# Fitting a minibinder to the strands and loops of a BrnT toxin

A protein surface that mixes oily side chains with charges and exposed backbone poses a double problem: a binder must cover the nonpolar parts while giving partners to the polar groups it takes out of water. The site studied here, on a BrnT family toxin from Betaproteobacteria, was such a surface. An 84-residue helical minibinder was set against it, and each mutant was made from the current lead and compared with it. All structures and binding effects described here were computed, not measured.

Target sequence: MSSLFDFGWDEHKARTNLSKHGVSFQLATSVFRDSLSMTIFDDKHSEHETRWVTLGRAENGQLLVVVHTTEEISATELHIRIISARRADRDEARNYEEVPR

Starting binder: MKKIISLAAFLVVLSSKYAINLIFMLLIVIIAKERGITVREFMRKTNANKIMPKYFRKARRARNDPEKQEKIIEEFEEELEKKQ

Predicted structure:
């Protein structure tokens, strides 16, 4: 299956994140298949890389906050590197769910 | 003649396959590169972080309307292009 978005991570960070937050990076990638996910640019931490924060629902139904980078692979392809992932807090969940019905 | 597919037209075709936040990130990266600046510089100059929530809300309202999703992507691109 061809994709314009490729996912990866540091395995040590993945292990630490699972121990600390109970969220695997494998699960975190499913957030990017959530058509309702939302992303903001993390200006404060983007001095040396292009860092973003994405709020979205994982395939197991959990709402996650995923910190990740983007790097250009080609003119239309991005590599997304996951740095951390955790469950959203109540305020973040409210932001995600405040959508007109 | 080379393809006349504009950046917006390319991204609209992708809207049926990818979440709109991925499309917006790709759009931002492409425009920043075309302007010869970093994404960080682009986001600061355009104030795009303040703009994006409006477009996420529009896209969520239109989640079952591909034509509206296309227009939302075009509107977002146009708003970013106006800011230098």
């Amino acid at each position: 299956m061809s994709s314009l978005f490729d996912f990866g991570w540091d395995e040590h960070k993945a292990r630490t994140n699972l121990s600390k937050h109970g969220v695997s990076f494998q699960l975190a990638t499913s957030v990017f298949r959530d058509s309702l996910s939302m992303t903001i640019f993390d200006d404060k931490h983007s001095e040396h890389e292009t860092r973003w924060v994405t709020l979205g629902r994982a395939e197991n139904g959990q709402l996650l906050v995923v910190v990740h980078t983007t790097e250009e692979i080609s003119a239309t392809e991005l590599h997304i590197r996951i740095i951390s992932a955790r469950r959203a807090d109540r305020d973040e969940a409210r932001n995600y769910e405040e959508v007109p019905r | 003649m080379k393809k006349i597919i504009s950046l917006a037209a390319f991204l609209v075709v992708l809207s049926s396959k990818y979440a709109i936040n991925l499309i917006f990130m790709l759009l931002i990266v492409i425009i920043a590169k075309e302007r010869g600046i970093t994404v960080r510089e682009f986001m600061r100059k355009t104030n795009a972080n303040k703009i994006m929530p409006k477009y996420f809300r529009k896209a969520r309202r239109a989640r079952n309307d591909p034509e509206k999703q296309e227009k939302i992507i075009e509107e977002f691109e146009e708003e970013l292009e106006k800011k230098q």

## Helices 2 and 3 against the target

The first mutation, I28W, replaced an isoleucine in binder helix 2 that rested on the target's W52. The predicted effect was strongly negative, and no reliable binding arrangement emerged. The bulky indole may not have fitted beside the target's own tryptophan.

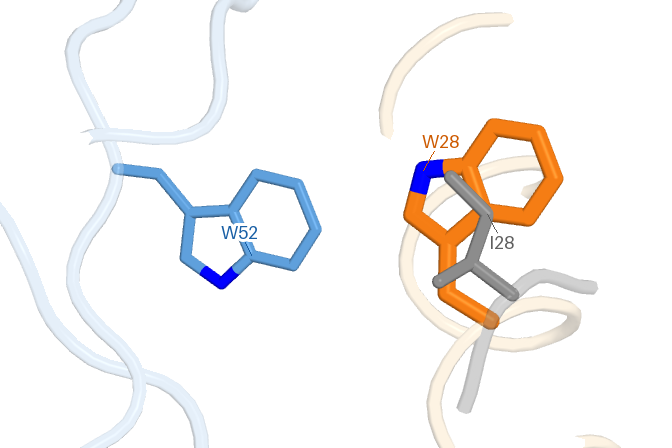
Binder mutation I28W beside the target's W52, with the old side chain in gray, the new one in orange and target residues in blue. Here and below, any dashes link polar atoms that lie close in one sampled model; the description keeps to bonds found in a majority of the models.

R40H altered an arginine in helix 3 that lay against the target's F41, D43, S46 and E47, forming a salt bridge with D43 and a hydrogen bond to its backbone. Predicted affinity was lower. Histidine still touched all but E47, but made neither polar bond. Shorter and mostly uncharged, it was probably a poor partner for this acidic loop.

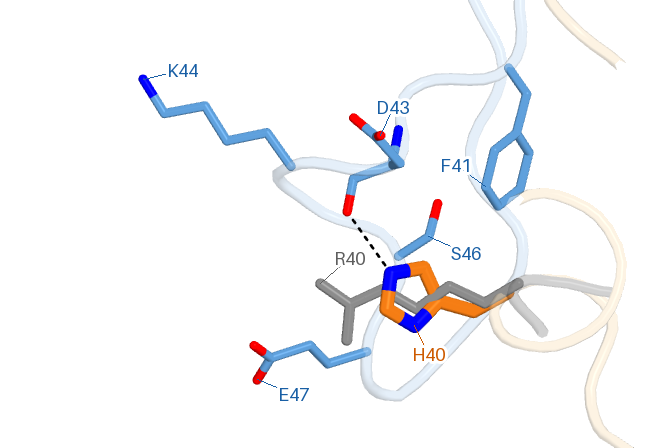
Binder mutation R40H with the target's F41, D43, S46 and E47.

## The nonpolar patch and its borders

L22F/N49H/F56D changed a leucine touching the target's F5 and F32, an asparagine bonded to the backbone of target F41, and a phenylalanine covering target M38 and T39. The combination was expected to hurt binding. Binder F22 reached further, to the target's S37 and T54, but H49 and D56 had no lasting contact. Those losses in helix 4 may have outweighed the wider packing.

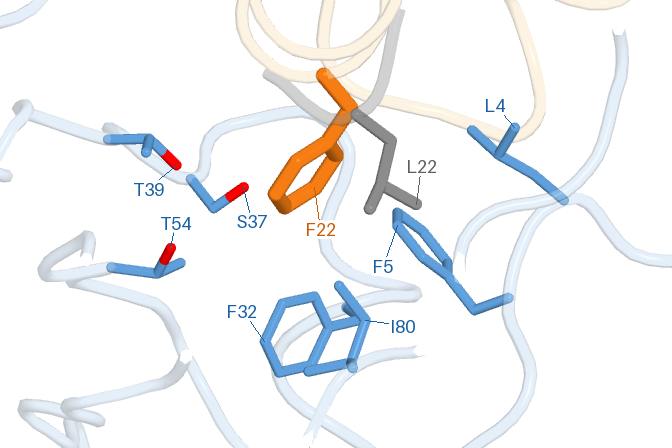
Binder mutation L22F among the target's F5, F32, S37 and T54.

Next came Y18Q/N21H/R60W. The tyrosine had packed against the target's L4 and F5 and bonded to the L4 backbone, while the asparagine bonded to target S37 and T39. The arginine touched target L36 and V99 and bonded to the Y96 backbone. Predicted affinity fell sharply, and the mutant could not be placed with confidence. Disturbing several hydrogen-bonding sites at once was a plausible cause, though no single mutation could be blamed.

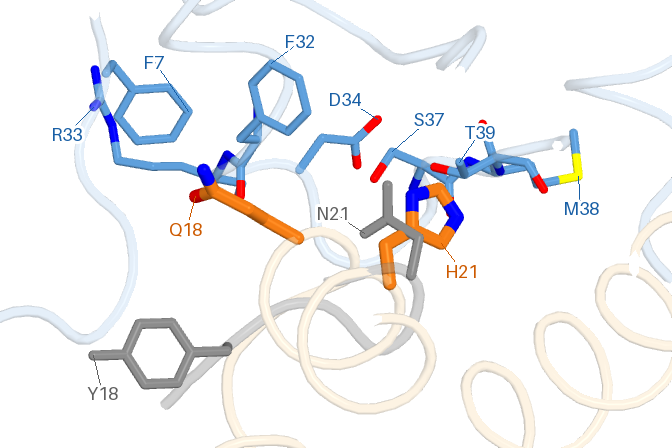
Binder mutations Y18Q and N21H, laid onto the earlier design's pose, near the target's F7, F32, S37 and T39.

V39F/R60K/R63F changed the same arginine, along with a valine nestled against the target's F41, T50 and W52 and another arginine on target L36. It was predicted to diminish binding greatly, leaving no dependable model of the complex. Crowding by the new ring at binder position 39 was one untested possibility.

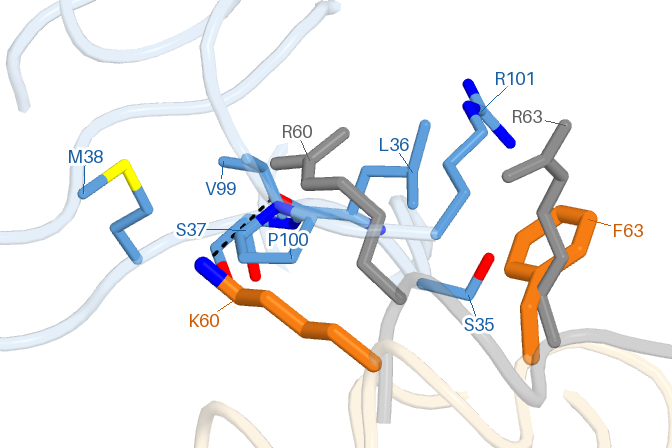
Binder mutations R60K and R63F near the target's L36, V99 and R101.

L22A/M52L/R60K shortened the leucine on the target's F5 and F32, swapped a methionine that grazed target T39, and again replaced the arginine by target L36, Y96 and V99. The predicted effect was negative. Binder A22 lost the target's F32, L52 still grazed T39, and K60 bonded to the L36 backbone instead of that of Y96. Thinner packing at position 22 may have contributed. Since this mutant kept a defined pose, R60K alone was unlikely to explain the previous result.

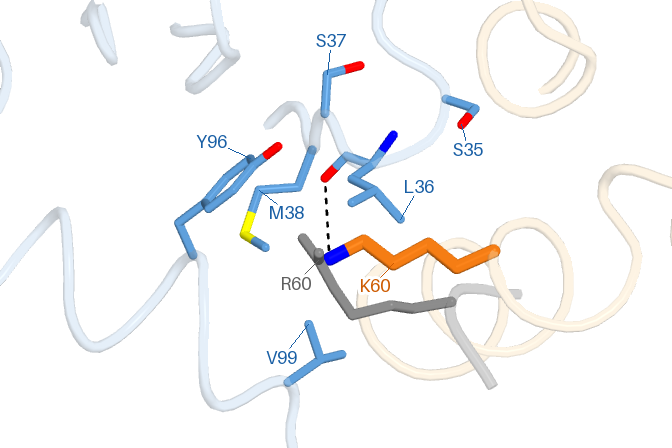
Binder mutation R60K with the target's L36, Y96 and V99.

L26A trimmed a helix 2 leucine that spanned the target's F5, T76 and L78. This was expected to hurt binding. Alanine reached only F5, so its methyl group probably left nonpolar surface uncovered.

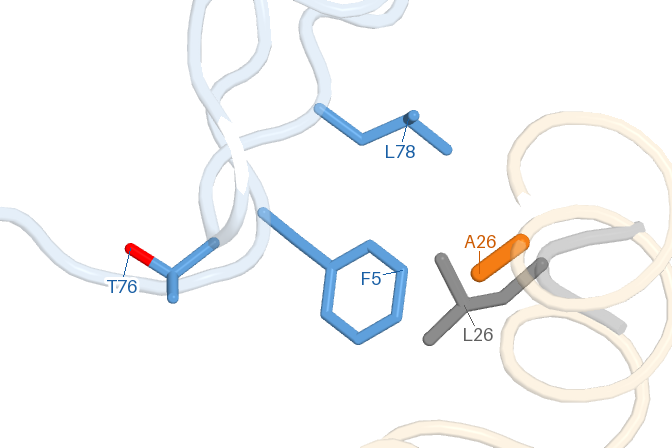
Binder mutation L26A facing the target's F5, T76 and L78.

## Around the target's T39 and F32

F56Q put an amide in place of the helix 4 ring that lay on the target's M38 and T39. Predicted affinity was higher, and this mutant became the current lead. Glutamine kept both contacts and added a hydrogen bond to the T39 backbone, while contacts near the target's N-terminus also shifted. Its reach and polar tip probably suited this strand, whereas the shorter, charged aspartate tried earlier had not engaged it.

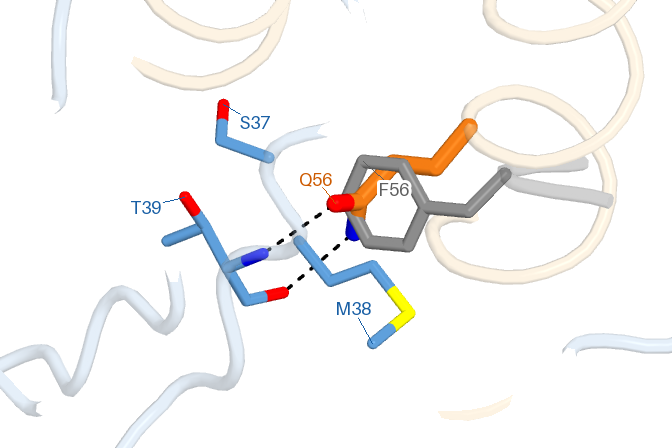
Binder mutation F56Q against the target's M38 and T39.

A19S, made on the new lead, added a hydroxyl to a loop residue whose backbone bonded to that of the target's F32. Predicted affinity was essentially unchanged, and the mutation was not kept. The bond persisted, as was reasonable for one that needed no side chain.

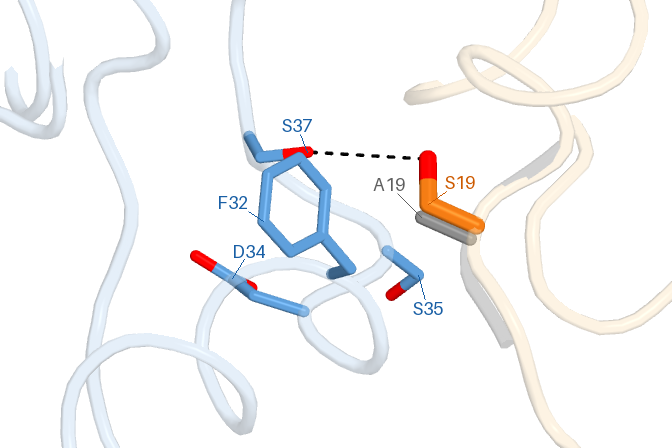
Binder mutation A19S near the target's F32 and S37.

L22A was then tested alone, removing a leucine that now touched the target's F5, F7 and F32. It was predicted to diminish binding. Only the F5 contact survived, suggesting that alanine was too small to fill this aromatic cluster.

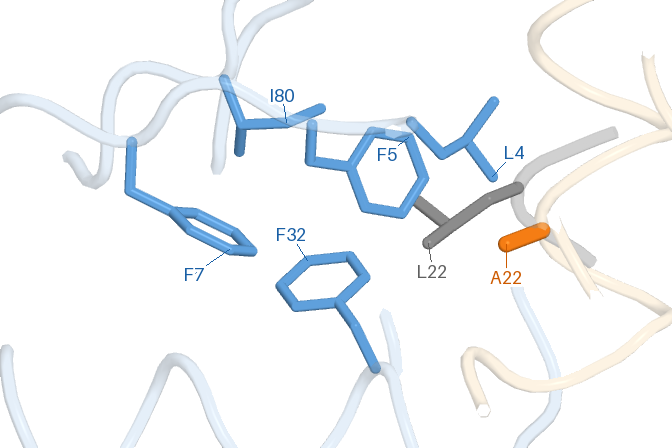
Binder mutation L22A among the target's F5, F7 and F32.

## The acidic loop and the strand surface

N49Q/R57D/E77G involved peripheral residues. In this lead the asparagine only brushed the target's F41, the arginine brushed target V99, and the glutamate made no sustained contact. Predicted affinity was lower. Binder Q49 grazed the target's F41 and D43, D57 met target P100, and G77 stayed clear. These contacts did not explain the decline, although glycine may have loosened binder helix 5.

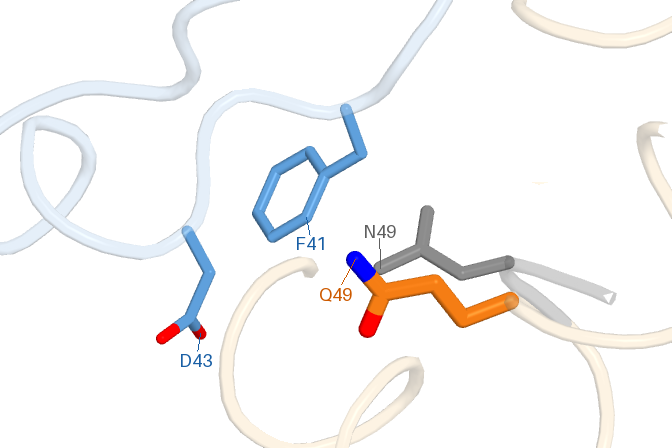
Binder mutation N49Q beside the target's F41 and D43.

L22Q/R40Y/R44Y replaced the leucine in the target's phenylalanine cluster and both arginines that formed salt bridges with target D43. The predicted effect was negative. Binder Q22 lost the target's F7 but bonded to S37, Y40 lay along the acidic loop without polar bonds, and Y44 disengaged. Lost charge pairing would agree with R40H, but the polar residue at position 22 could have shared the cost.

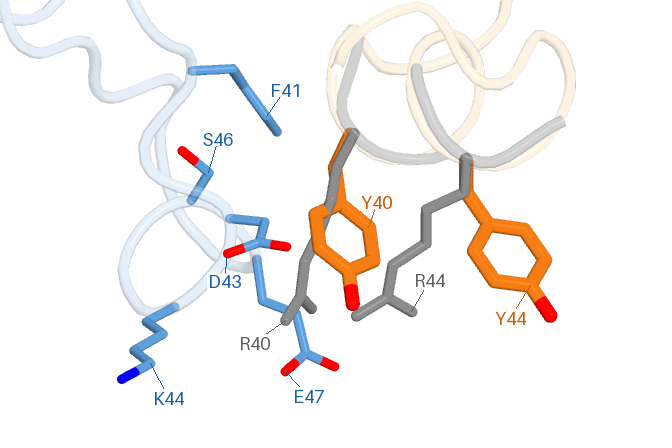
Binder mutations R40Y and R44Y by the target's F41, D43, S46 and E47.

M25Q changed a helix 2 methionine stretched across the target's T39, W52 and H68. It was expected to hurt binding. Glutamine retained only W52 and gained no hydrogen bond. Despite its similar length, it apparently could not match a flexible, nonpolar side chain here.

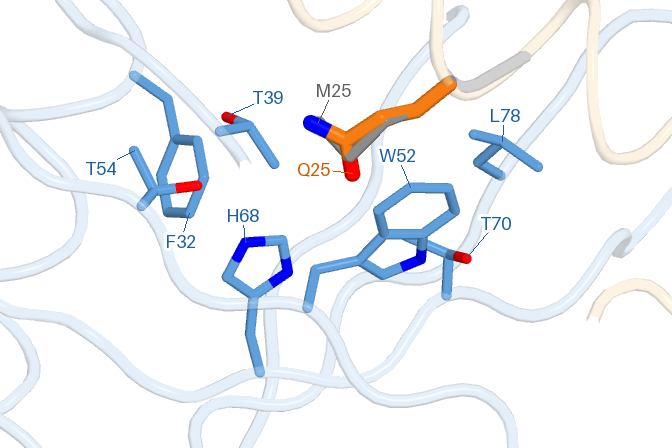
Binder mutation M25Q over the target's T39, W52 and H68.

V29I added one carbon to a valine touching the target's L78. Predicted affinity went down. Isoleucine kept that contact, but binder I5, L26 and M52 lost contacts elsewhere. The extra bulk may have nudged the binder out of position, though the local contacts gave no clear reason.

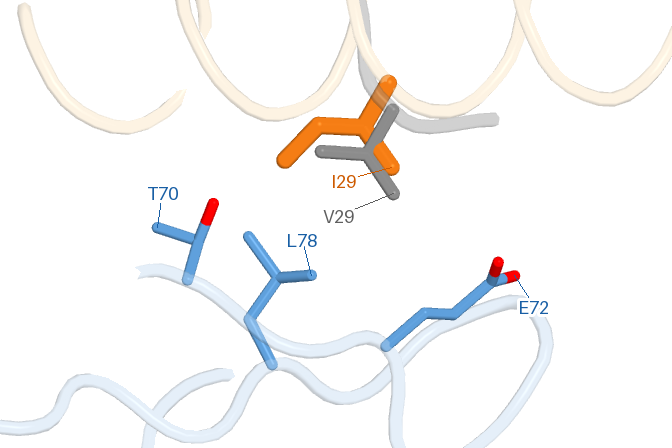
Binder mutation V29I near the target's E72 and L78.

## Helix 1 and the polar rim

S6L/L14Q/A19S combined two helix 1 positions that had no persistent target contact with the loop position bonded to the backbone of target F32. It was predicted to boost binding and became the current lead. Binder L6 and Q14 stayed off the target, S19 kept the backbone bond, and N49 regained its bond to the backbone of target F41. Since A19S alone had been neutral, the helix 1 mutations may have acted indirectly, but the contacts did not show how.

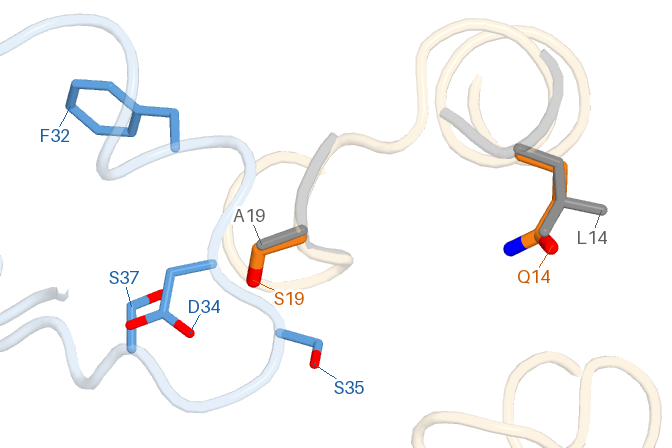
Binder mutations A19S and L14Q, with the target's F32, D34, S35 and S37.

On that lead, N21S/R57D/R61A changed an asparagine bonded to the side chain and backbone of target S37, an arginine on target V99, and another skimming target P100 and R101. Predicted affinity was lower. Binder S21 barely reached the target's S37 and T39, while D57 and A61 lost touch. Serine was probably too short to replace the amide, although the arginine mutations could also have mattered.

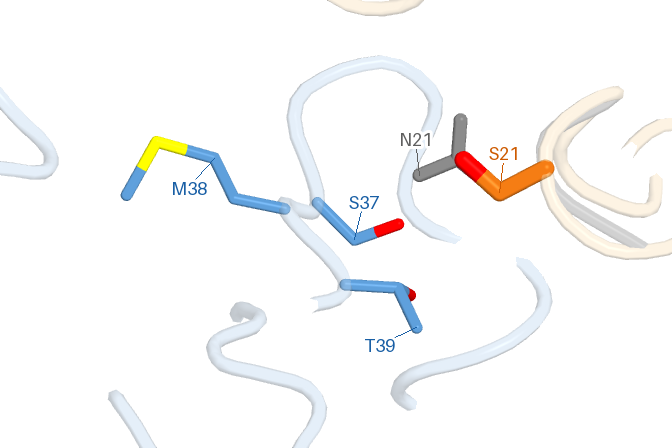
Binder mutation N21S facing the target's S37, M38 and T39.

N49Q, now alone, lengthened the asparagine that packed against the target's F41 and bonded to its backbone. The predicted effect was neutral, so the lead stood. Glutamine preserved both interactions, suggesting that either amide could serve and that the earlier N49Q/R57D/E77G decline more likely came from the other mutations.

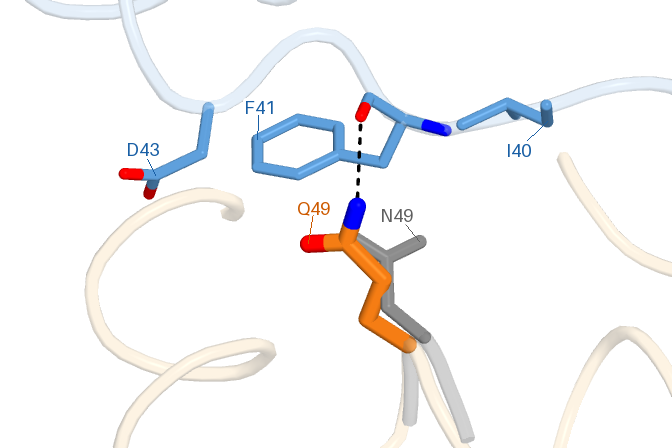
Binder mutation N49Q with the target's I40, F41 and D43.

## What this target wants from a binder

The best design overall carried S6L/L14Q/A19S/F56Q. Its predicted affinity was higher than that of the start, and its interface was modelled with confidence.

Final binder: MKKIILLAAFLVVQSSKYSINLIFMLLIVIIAKERGITVREFMRKTNANKIMPKYQRKARRARNDPEKQEKIIEEFEEELEKKQ

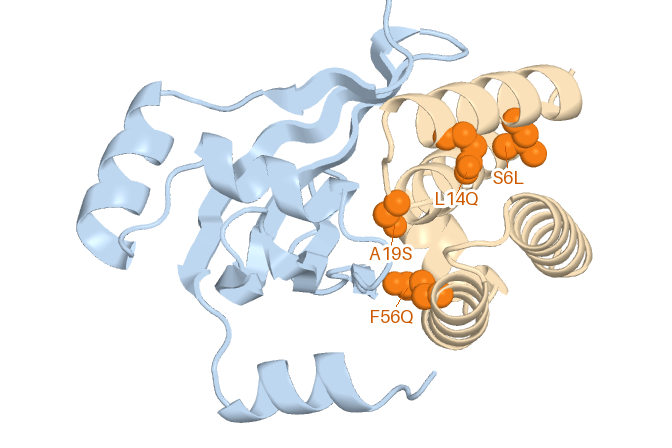
The whole final complex, with the target in pale blue, the binder in pale orange and side chains that differ from the start as orange spheres.

The predictions favored a closely fitted nonpolar face on binder helix 2: L22 and L26 against the target's phenylalanine cluster and L78, M25 and I28 on target W52, and V29 on target L78. Shrinking positions 22 or 26, making 25 polar, or enlarging 28 or 29 each lowered predicted affinity.

Around that face, they favored polar side chains that reached a partner: arginine at binder position 40 for the target's D43, glutamine at 56 for the backbone of target T39, and either asparagine or glutamine at 49 for that of target F41. Binder Y18, N21, V39, R44 and R60 also contributed contacts, but were changed only in combinations, so the case for keeping them was less direct. Overall, the predictions argued against giving up charge pairing at the acidic loop, or trading the snug side chains of helix 2 for much smaller or bulkier ones.